Interviewer: The target is a DUF559 domain-containing protein from Acidaminococcus, possibly just one domain of it, and the binder is a 75-residue minibinder.

Target sequence: MMNESNPYVKHQKLQQKAKELRKNMSRAEKRLWFAFLRHHSVKWRRFKVFDDYIVTFYCVKAQLVINVIDGQEADEETLAYIQARTEFLKQWGLEEVRFSEKDVLQYFDTICYEIDNKVQSRIQENPARRSQYHADYCIYSTIPWP

Starting design: MTYEELKEDVKAFNDENFEIDLGIVEDPDNDKPLYEVAVFHLEGGRRDFIEGAPKDTLEELIEQVEKFKEKIRKL

Folding the sequences together gives this model.
Amino acid sequence: MMNESNPYVKHQKLQQKAKELRKNMSRAEKRLWFAFLRHHSVKWRRFKVFDDYIVTFYCVKAQLVINVIDGQEADEETLAYIQARTEFLKQWGLEEVRFSEKDVLQYFDTICYEIDNKVQSRIQENPARRSQYHADYCIYSTIPWP
Amino acid sequence: MTYEELKEDVKAFNDENFEIDLGIVEDPDNDKPLYEVAVFHLEGGRRDFIEGAPKDTLEELIEQVEKFKEKIRKL
């Protein structure tokens, strides 16, 4: 059995990858973070690890994930990962919004408006989501190992 | 130079055209705090993002601030 099948080792590798991603954000990711999300009325986390997946931005209050997707052609493995990640997020009650890097750079103001509207809509529809963080955090960020 | 001294230095450098913005990120998912610096162009009440970078140490942050200052001075 390869070390990568061990849940503890796999989680450590994902956390290291997330650390590298935080240091090497794309231009689109930097624009969203520095110009909008860092100062947004709700808190965002960058490159949060959920189970086997890393998401670009995560808002606990809204249970909302933003994924920024490279506009270049993705190979079969990358497409399968993106699809599996989307299914995981749906299963755990997280809403996912995807933007291309090109759109973030070209339509920035529109995208920021859309994100803000989505956050406000989700908080207003389910006020209990504002207090779910502790319980959902344990479910999403803590695999049964240990 | 301390982080607070750097903040004052940046505040003194900023003008009506360009803003250098500093931050420290403390996040449970990070091993340790991360410094951040970004530069914006200011026009008509808007802040247009130009460039930003994370830094592991205060020394790296100071160096990046000086690089941004140099770029701004050439404009």

What is the site like?

Designer: It is mostly helical and rich in basic residues. The target's helices supply Arg22, Lys23, Lys30, Arg31, Arg38 and His39, along with the aromatic Trp33 and Phe34. Its loops add Lys43, Arg45 and Arg46, and a strand adds Lys48. The binder faces these with three strands and their loops. Every structure and binding change here is a model's prediction, not an observation.

Interviewer: The first round makes D21T/D56Y in the binder. How does it fare?

Designer: Predicted affinity is far lower. In the starting design, Asp21 on the first strand forms a salt bridge with the target's Arg38, and Asp56 in a loop forms one with the target's Lys23. Both replacements are neutral, and the model cannot place the variant reliably. Lost charge pairing is a plausible cause, though the edits can't be separated.

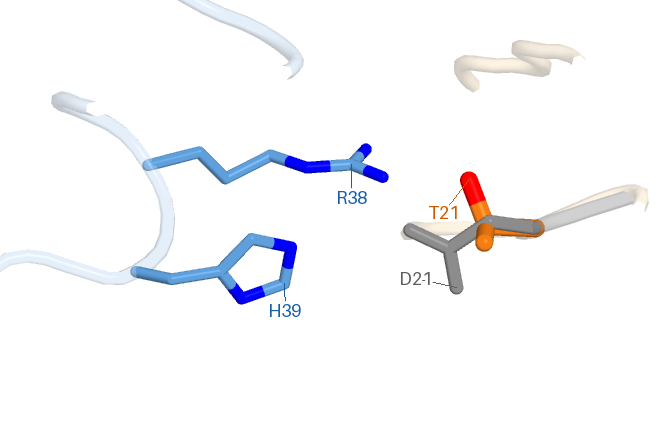
D21T overlaid on the earlier pose near the target's Arg38 and His39, with the old side chain gray, the new one orange and target residues blue. Only one of the repeated predictions is pictured each time, with dashes for its possible hydrogen bonds; the discussion ignores those that don't recur across predictions.

Interviewer: What about R47E/F49L, on the third strand?

Designer: That is predicted to be very damaging. The binder's Phe49 rests against the target's Lys30, Arg31 and Phe34, while its Arg47 only grazes the target's His39. The variant has no dependable pose. Leucine may cover that patch less well than a flat ring, but the charge reversal could also contribute.

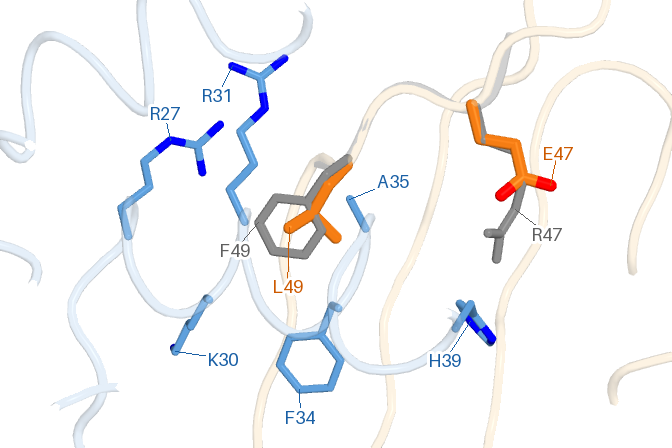
R47E/F49L overlaid on the earlier pose, with the target's Lys30, Arg31, Phe34 and His39.

Interviewer: And E36I/F40L, on the second strand?

Designer: By the model, it is much less likely to bind. The binder's Glu36 hydrogen-bonds to the target's Trp33, lies against Trp33 and Phe34, and forms salt bridges with Arg38 and Arg46. The binder's Phe40 contacts the target's Phe34 and Ala35. No clear pose emerges, perhaps because isoleucine can make none of the glutamate's polar bonds.

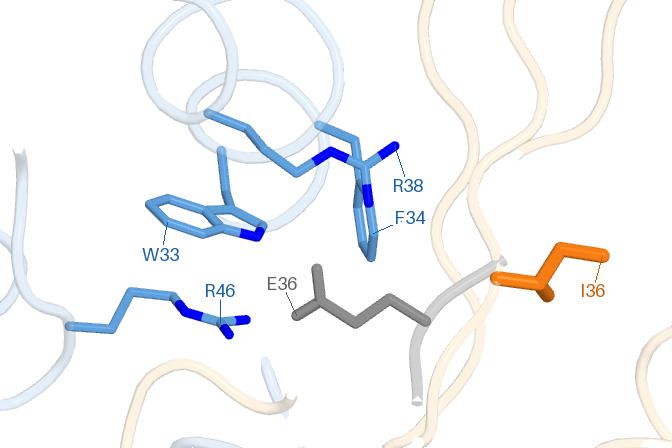
E36I overlaid on the earlier pose among the target's Trp33, Phe34, Arg38 and Arg46.

Interviewer: What does R47N/F49V do?

Designer: It is expected to reduce affinity. The binder's Asn47 gains a backbone hydrogen bond with the target's Arg31, but Val49 keeps only Phe34 from the patch the ring covered. The binder shifts, its Asp29 trades the target's Lys48 for Arg22, and the bonds from its Gly52 and Asp56 to the target's Lys30 and Lys23 disappear. Valine may be too small to hold the strand in place.

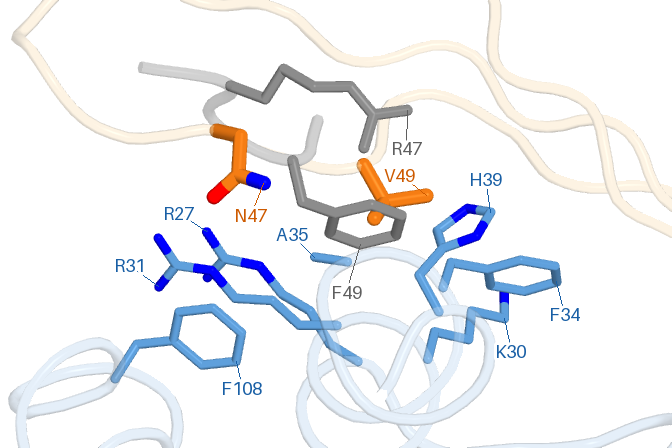
R47N/F49V beside the target's Lys30, Arg31, Phe34 and His39.

Interviewer: How does D29E/R46K compare?

Designer: Predicted affinity is lower. In the binder's loop, Asp29 pairs with the target's Lys48, whereas the longer Glu29 reaches Gln15 and Arg22. On the third strand, the binder's own Arg46 pairs with the target's Asp109, but lysine finds no lasting partner. The pose moves too, so preserving charge need not preserve geometry.

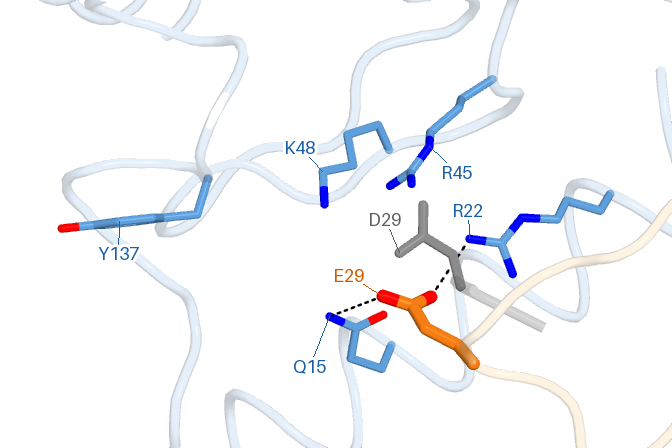
D29E with the target's Gln15, Arg22, Arg45 and Lys48.

Interviewer: Suppose E36I/D56Y are combined?

Designer: The pair is expected to reduce affinity sharply. It removes the binder's acids facing the target's Arg38, Arg46 and Lys23, and the placement becomes uncertain. Each edit has already appeared in a poorly ranked pair, so neither can be singled out.

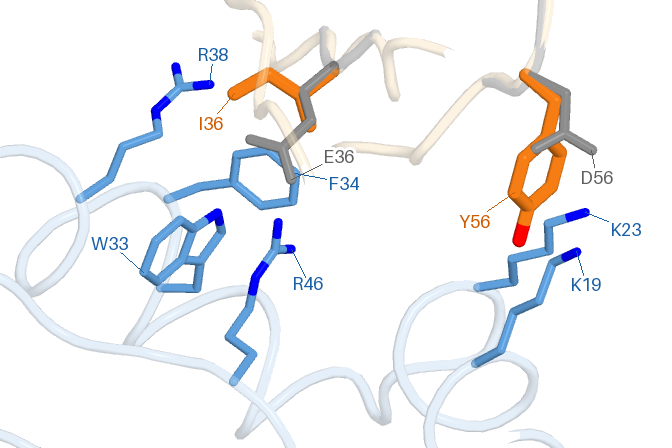
E36I/D56Y overlaid on the earlier pose, with the target's Lys23, Trp33, Arg38 and Arg46.

Interviewer: What happens with E36R alone?

Designer: The model makes binding far less likely. A positive side chain replaces the acid that pairs with the target's Arg38 and Arg46, and no trustworthy pose remains. Repulsion is a reasonable inference, on top of the lost salt bridges.

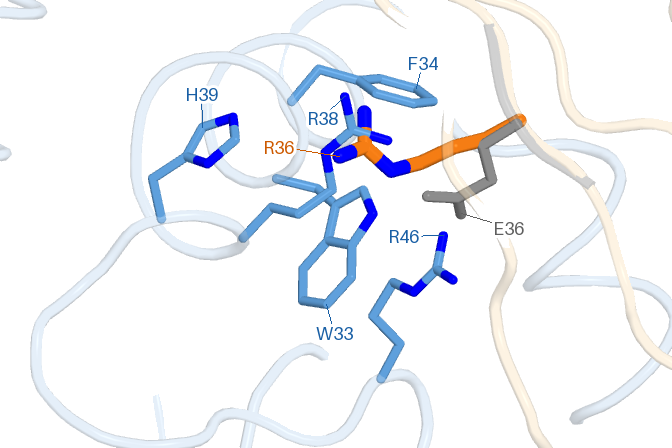
E36R overlaid on the earlier pose near the target's Trp33, Arg38 and Arg46.

Interviewer: And V37W/R47F?

Designer: Those edits are predicted to be damaging. On the binder's second strand, Trp37 only brushes the target's Phe34, as valine does. Phe47 gives up the arginine's faint contact with the target's His39 and gains nothing stable. The rings add no useful contact, though such small changes don't really explain the decline.

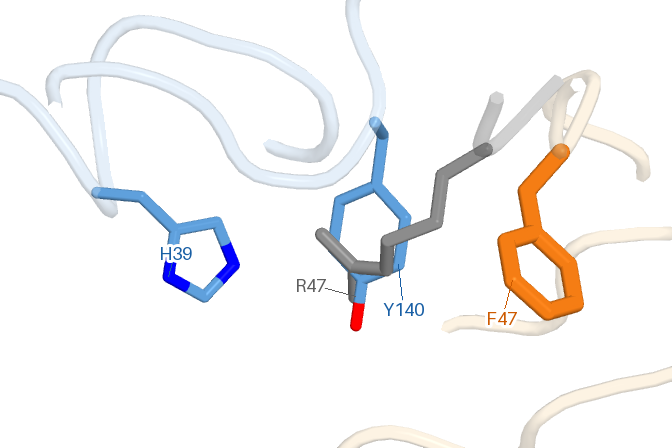
R47F near the target's His39 and Tyr140.

Interviewer: Where does R46K/G52A come out?

Designer: It has lower predicted affinity. The binder's Lys46 again lacks the salt bridge to the target's Asp109. Ala52, on the same strand, keeps glycine's backbone hydrogen bond to the target's Lys30 and adds contact with Phe34, but the pose shifts and the binder's Phe40 loses that ring. Either the lysine or crowding by the new methyl group could be responsible.

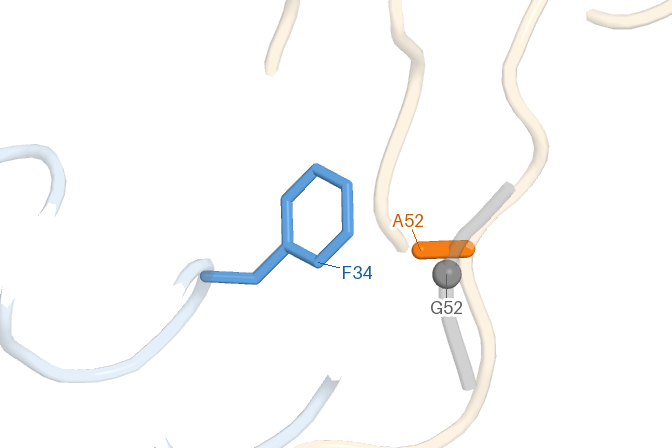
G52A beside the target's Phe34.

Interviewer: What of F40R/P54Q?

Designer: Predicted affinity is much lower, and the model settles on no convincing arrangement. The binder loses the Phe40 ring from the target's Phe34 and Ala35, and third-strand Pro54 from the target's Lys23. Another positive charge may suit this basic surface poorly, but the glutamine's share is unknown.

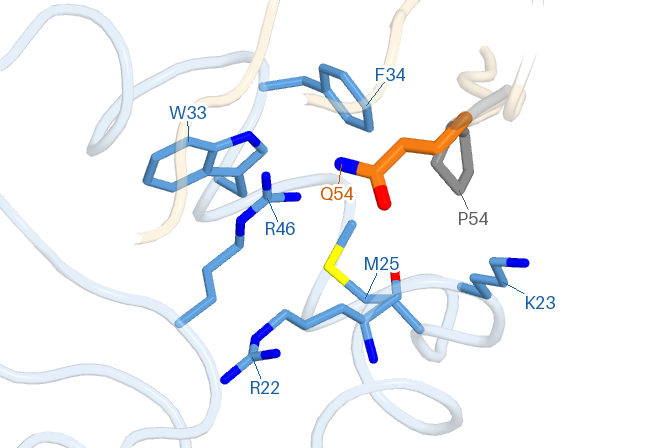
P54Q overlaid on the earlier pose, with the target's Arg22, Lys23, Met25 and Arg46.

Interviewer: How about E36Q?

Designer: That is predicted to be severely damaging. Glutamine has nearly glutamate's shape and can still hydrogen-bond, but it cannot form salt bridges with the target's Arg38 and Arg46. Even this small change leaves the pose unresolved, which strongly suggests that the negative charge itself matters.

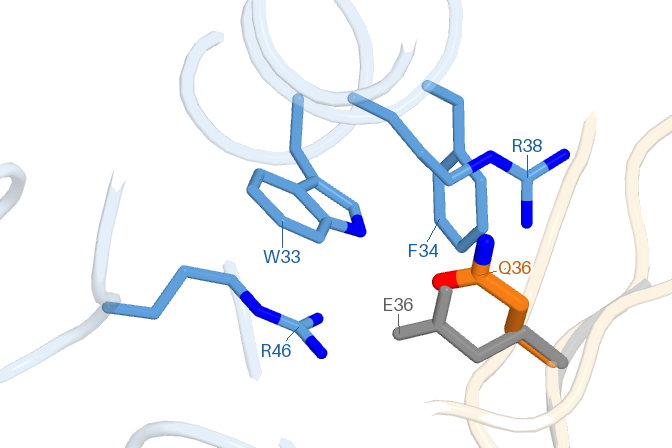
E36Q overlaid on the earlier pose among the target's Trp33, Phe34, Arg38 and Arg46.

Interviewer: And D27E/E36L?

Designer: Binding is far less likely, by the model, with no reliable placement. The binder's loop residue Asp27 only skims the target's Arg45, and its replacement keeps the charge. Leucine is the likelier cause, since it too leaves the target's Arg38 and Arg46 without the acid at binder position 36.

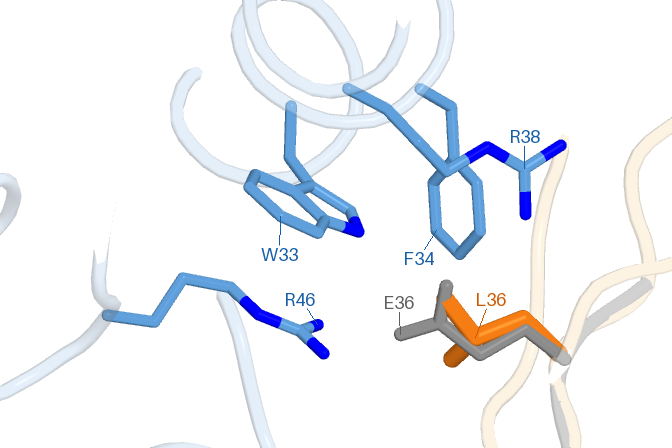
E36L overlaid on the earlier pose, with the target's Trp33, Phe34, Arg38 and Arg46.

Interviewer: What does P54S do?

Designer: It is expected to enhance affinity. The binder's Pro54 leans on the target's Lys23, whereas Ser54 hydrogen-bonds to the target's Arg46. The binder's Asp56 now nestles against Lys23, although its Phe40 loses contact with the target's Phe34. A small hydroxyl-bearing side chain seems to suit this spot by the arginine. This becomes the best design so far, and P54S is carried forward.

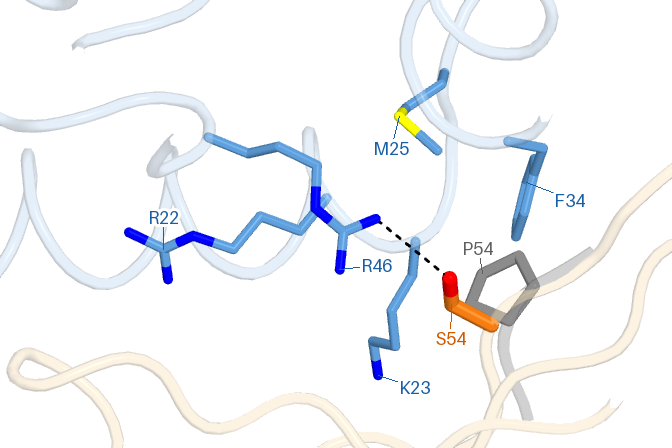
P54S with the target's Arg22, Lys23, Phe34 and Arg46.

Interviewer: On that design, what about V37M?

Designer: It is predicted to be tolerated, with essentially no change. Methionine, like valine, makes only glancing contact with the target's Phe34, so the extra length seems to offer nothing. Valine stays.

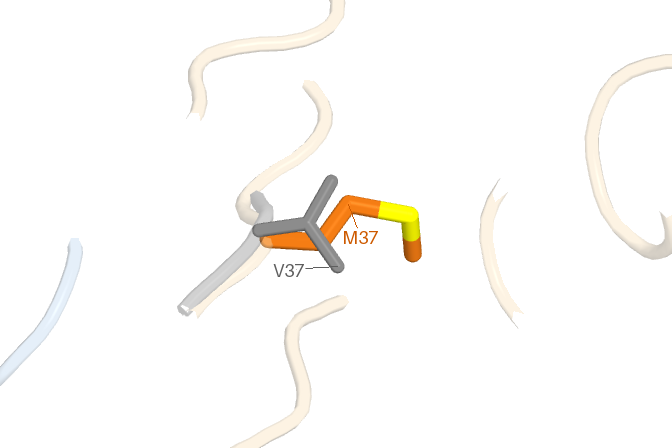
V37M, with no target residue close enough to be drawn.

Interviewer: How does E36A/R47Q fare?

Designer: It is expected to reduce affinity greatly, and its pose is uncertain. The binder's Arg47 has little contact to lose, but alanine cannot reproduce Glu36's bonds to the target's Trp33, Arg38 and Arg46. That fits every other loss of this acid.

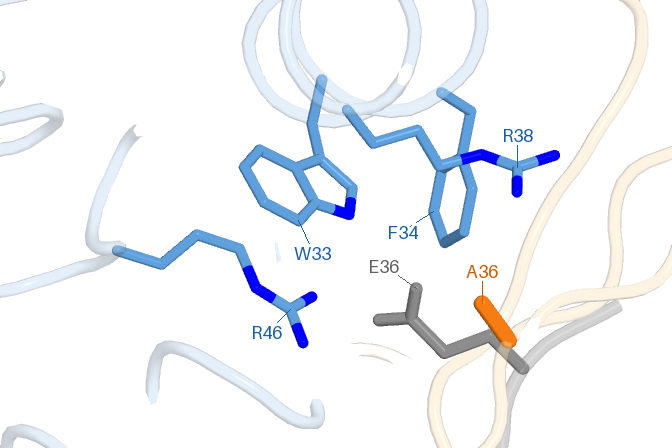
E36A near the target's Trp33, Phe34, Arg38 and Arg46.

Interviewer: And D21E/E36D?

Designer: Predicted affinity is higher. The binder's Glu21 keeps the salt bridge to the target's Arg38 and adds a hydrogen bond to His39, presumably through its longer reach. The shorter Asp36 retains the bonds to the target's Trp33, Arg38 and Arg46 and the contact with Phe34, and now also sits snugly against Arg38. Both charges survive, though neither edit can take the credit alone. Both join P54S in the best design so far.

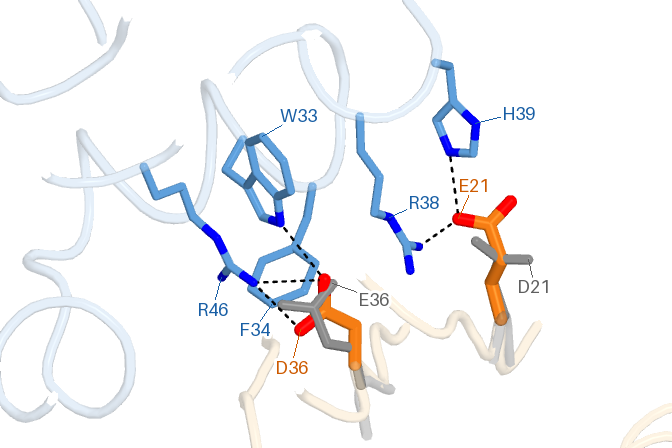
D21E/E36D with the target's Trp33, Phe34, Arg38, His39 and Arg46.

Interviewer: What is the effect of F49A?

Designer: It is predicted to be highly damaging. Alanine touches the target's Phe34 and Ala35 but loses Lys30 and Arg31. The binder's Val25 also loses the target's Trp33, and its Phe40 loses Ala35. This single edit suggests that the large ring supports the surrounding interface, consistent with the leucine and valine variants.

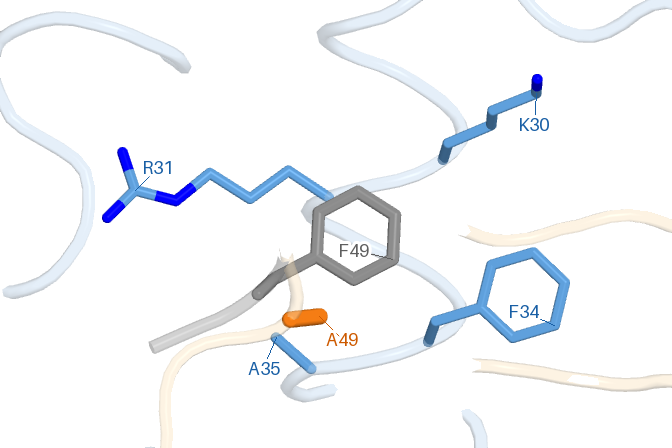
F49A beside the target's Lys30, Arg31, Phe34 and Ala35.

Interviewer: What about V25D/N30Y?

Designer: The pair is predicted to be advantageous. On the binder's first strand, Asp25 keeps valine's contact with the target's Trp33 and adds salt bridges to Arg22, Lys43 and Arg46. In the loop, Asn30 touches the target's Lys19 and hydrogen-bonds to Arg22, while Tyr30 lies against both and bonds to the Lys19 backbone.

The binder's Glu26 also gains a backbone hydrogen bond with the target's Lys43, and its Leu34 meets Lys23, though its Asp27 loses a salt bridge to Arg22. An acid amid positive charges and a ring along long side chains could each help. Both edits enter the best design so far.

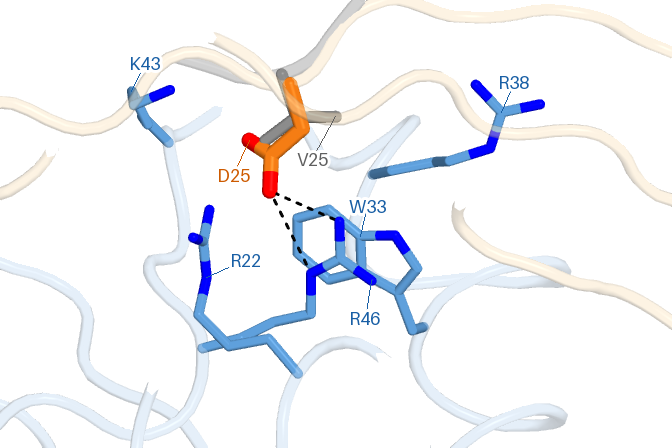
V25D among the target's Arg22, Trp33, Arg38, Lys43 and Arg46.

Interviewer: And L22A/A38V?

Designer: Predicted affinity is about the same. Binder position 22, on the first strand, is only marginally in contact with the target's Arg38 either way. On the second strand, Val38 rests on the target's Phe34 as alanine does. The binder's Arg47 loses a hydrogen bond it has acquired with the target's His39, at no evident net cost. Neither edit is kept.

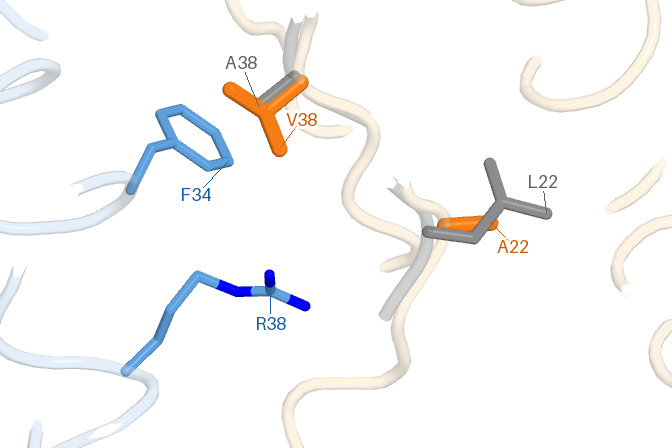
L22A/A38V with the target's Phe34 and Arg38.

Interviewer: Which design is best overall?

Designer: The one carrying D21E/V25D/N30Y/E36D/P54S. Its predicted affinity is far higher than the starting design's, and the model is confident in its interface.

Final design: MTYEELKEDVKAFNDENFEIELGIDEDPDYDKPLYDVAVFHLEGGRRDFIEGASKDTLEELIEQVEKFKEKIRKL

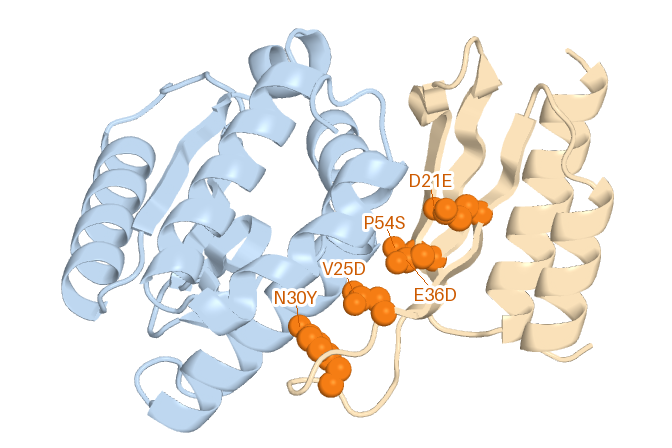
The whole final complex, with the target pale blue, the binder pale orange and side chains that differ from the start as orange spheres.

Interviewer: So what does this target want from a binder?

Designer: The predictions favor well-placed acids around nonpolar contacts with the target's Trp33 and Phe34. The clearest needs are a negative charge at binder position 36, by the target's Trp33 and Arg46, and a large ring at position 49, against the target's Lys30, Arg31 and Phe34. A serine at binder position 54 is also favored, reaching the target's Arg46.

On evidence from paired edits, they also favor the binder's Glu21 by the target's Arg38 and His39, Asp25 by Arg22, Lys43 and Arg46, and Tyr30 along Lys19 and Arg22. The binder's Asp29, Phe40, Arg46, Gly52 and Asp56 seem worth keeping, though none is changed alone.

They argue against neutralizing or reversing the charge at binder position 36 and against shrinking its Phe49. Added bulk at its position 37, which scarcely reaches the target, brings no predicted gain.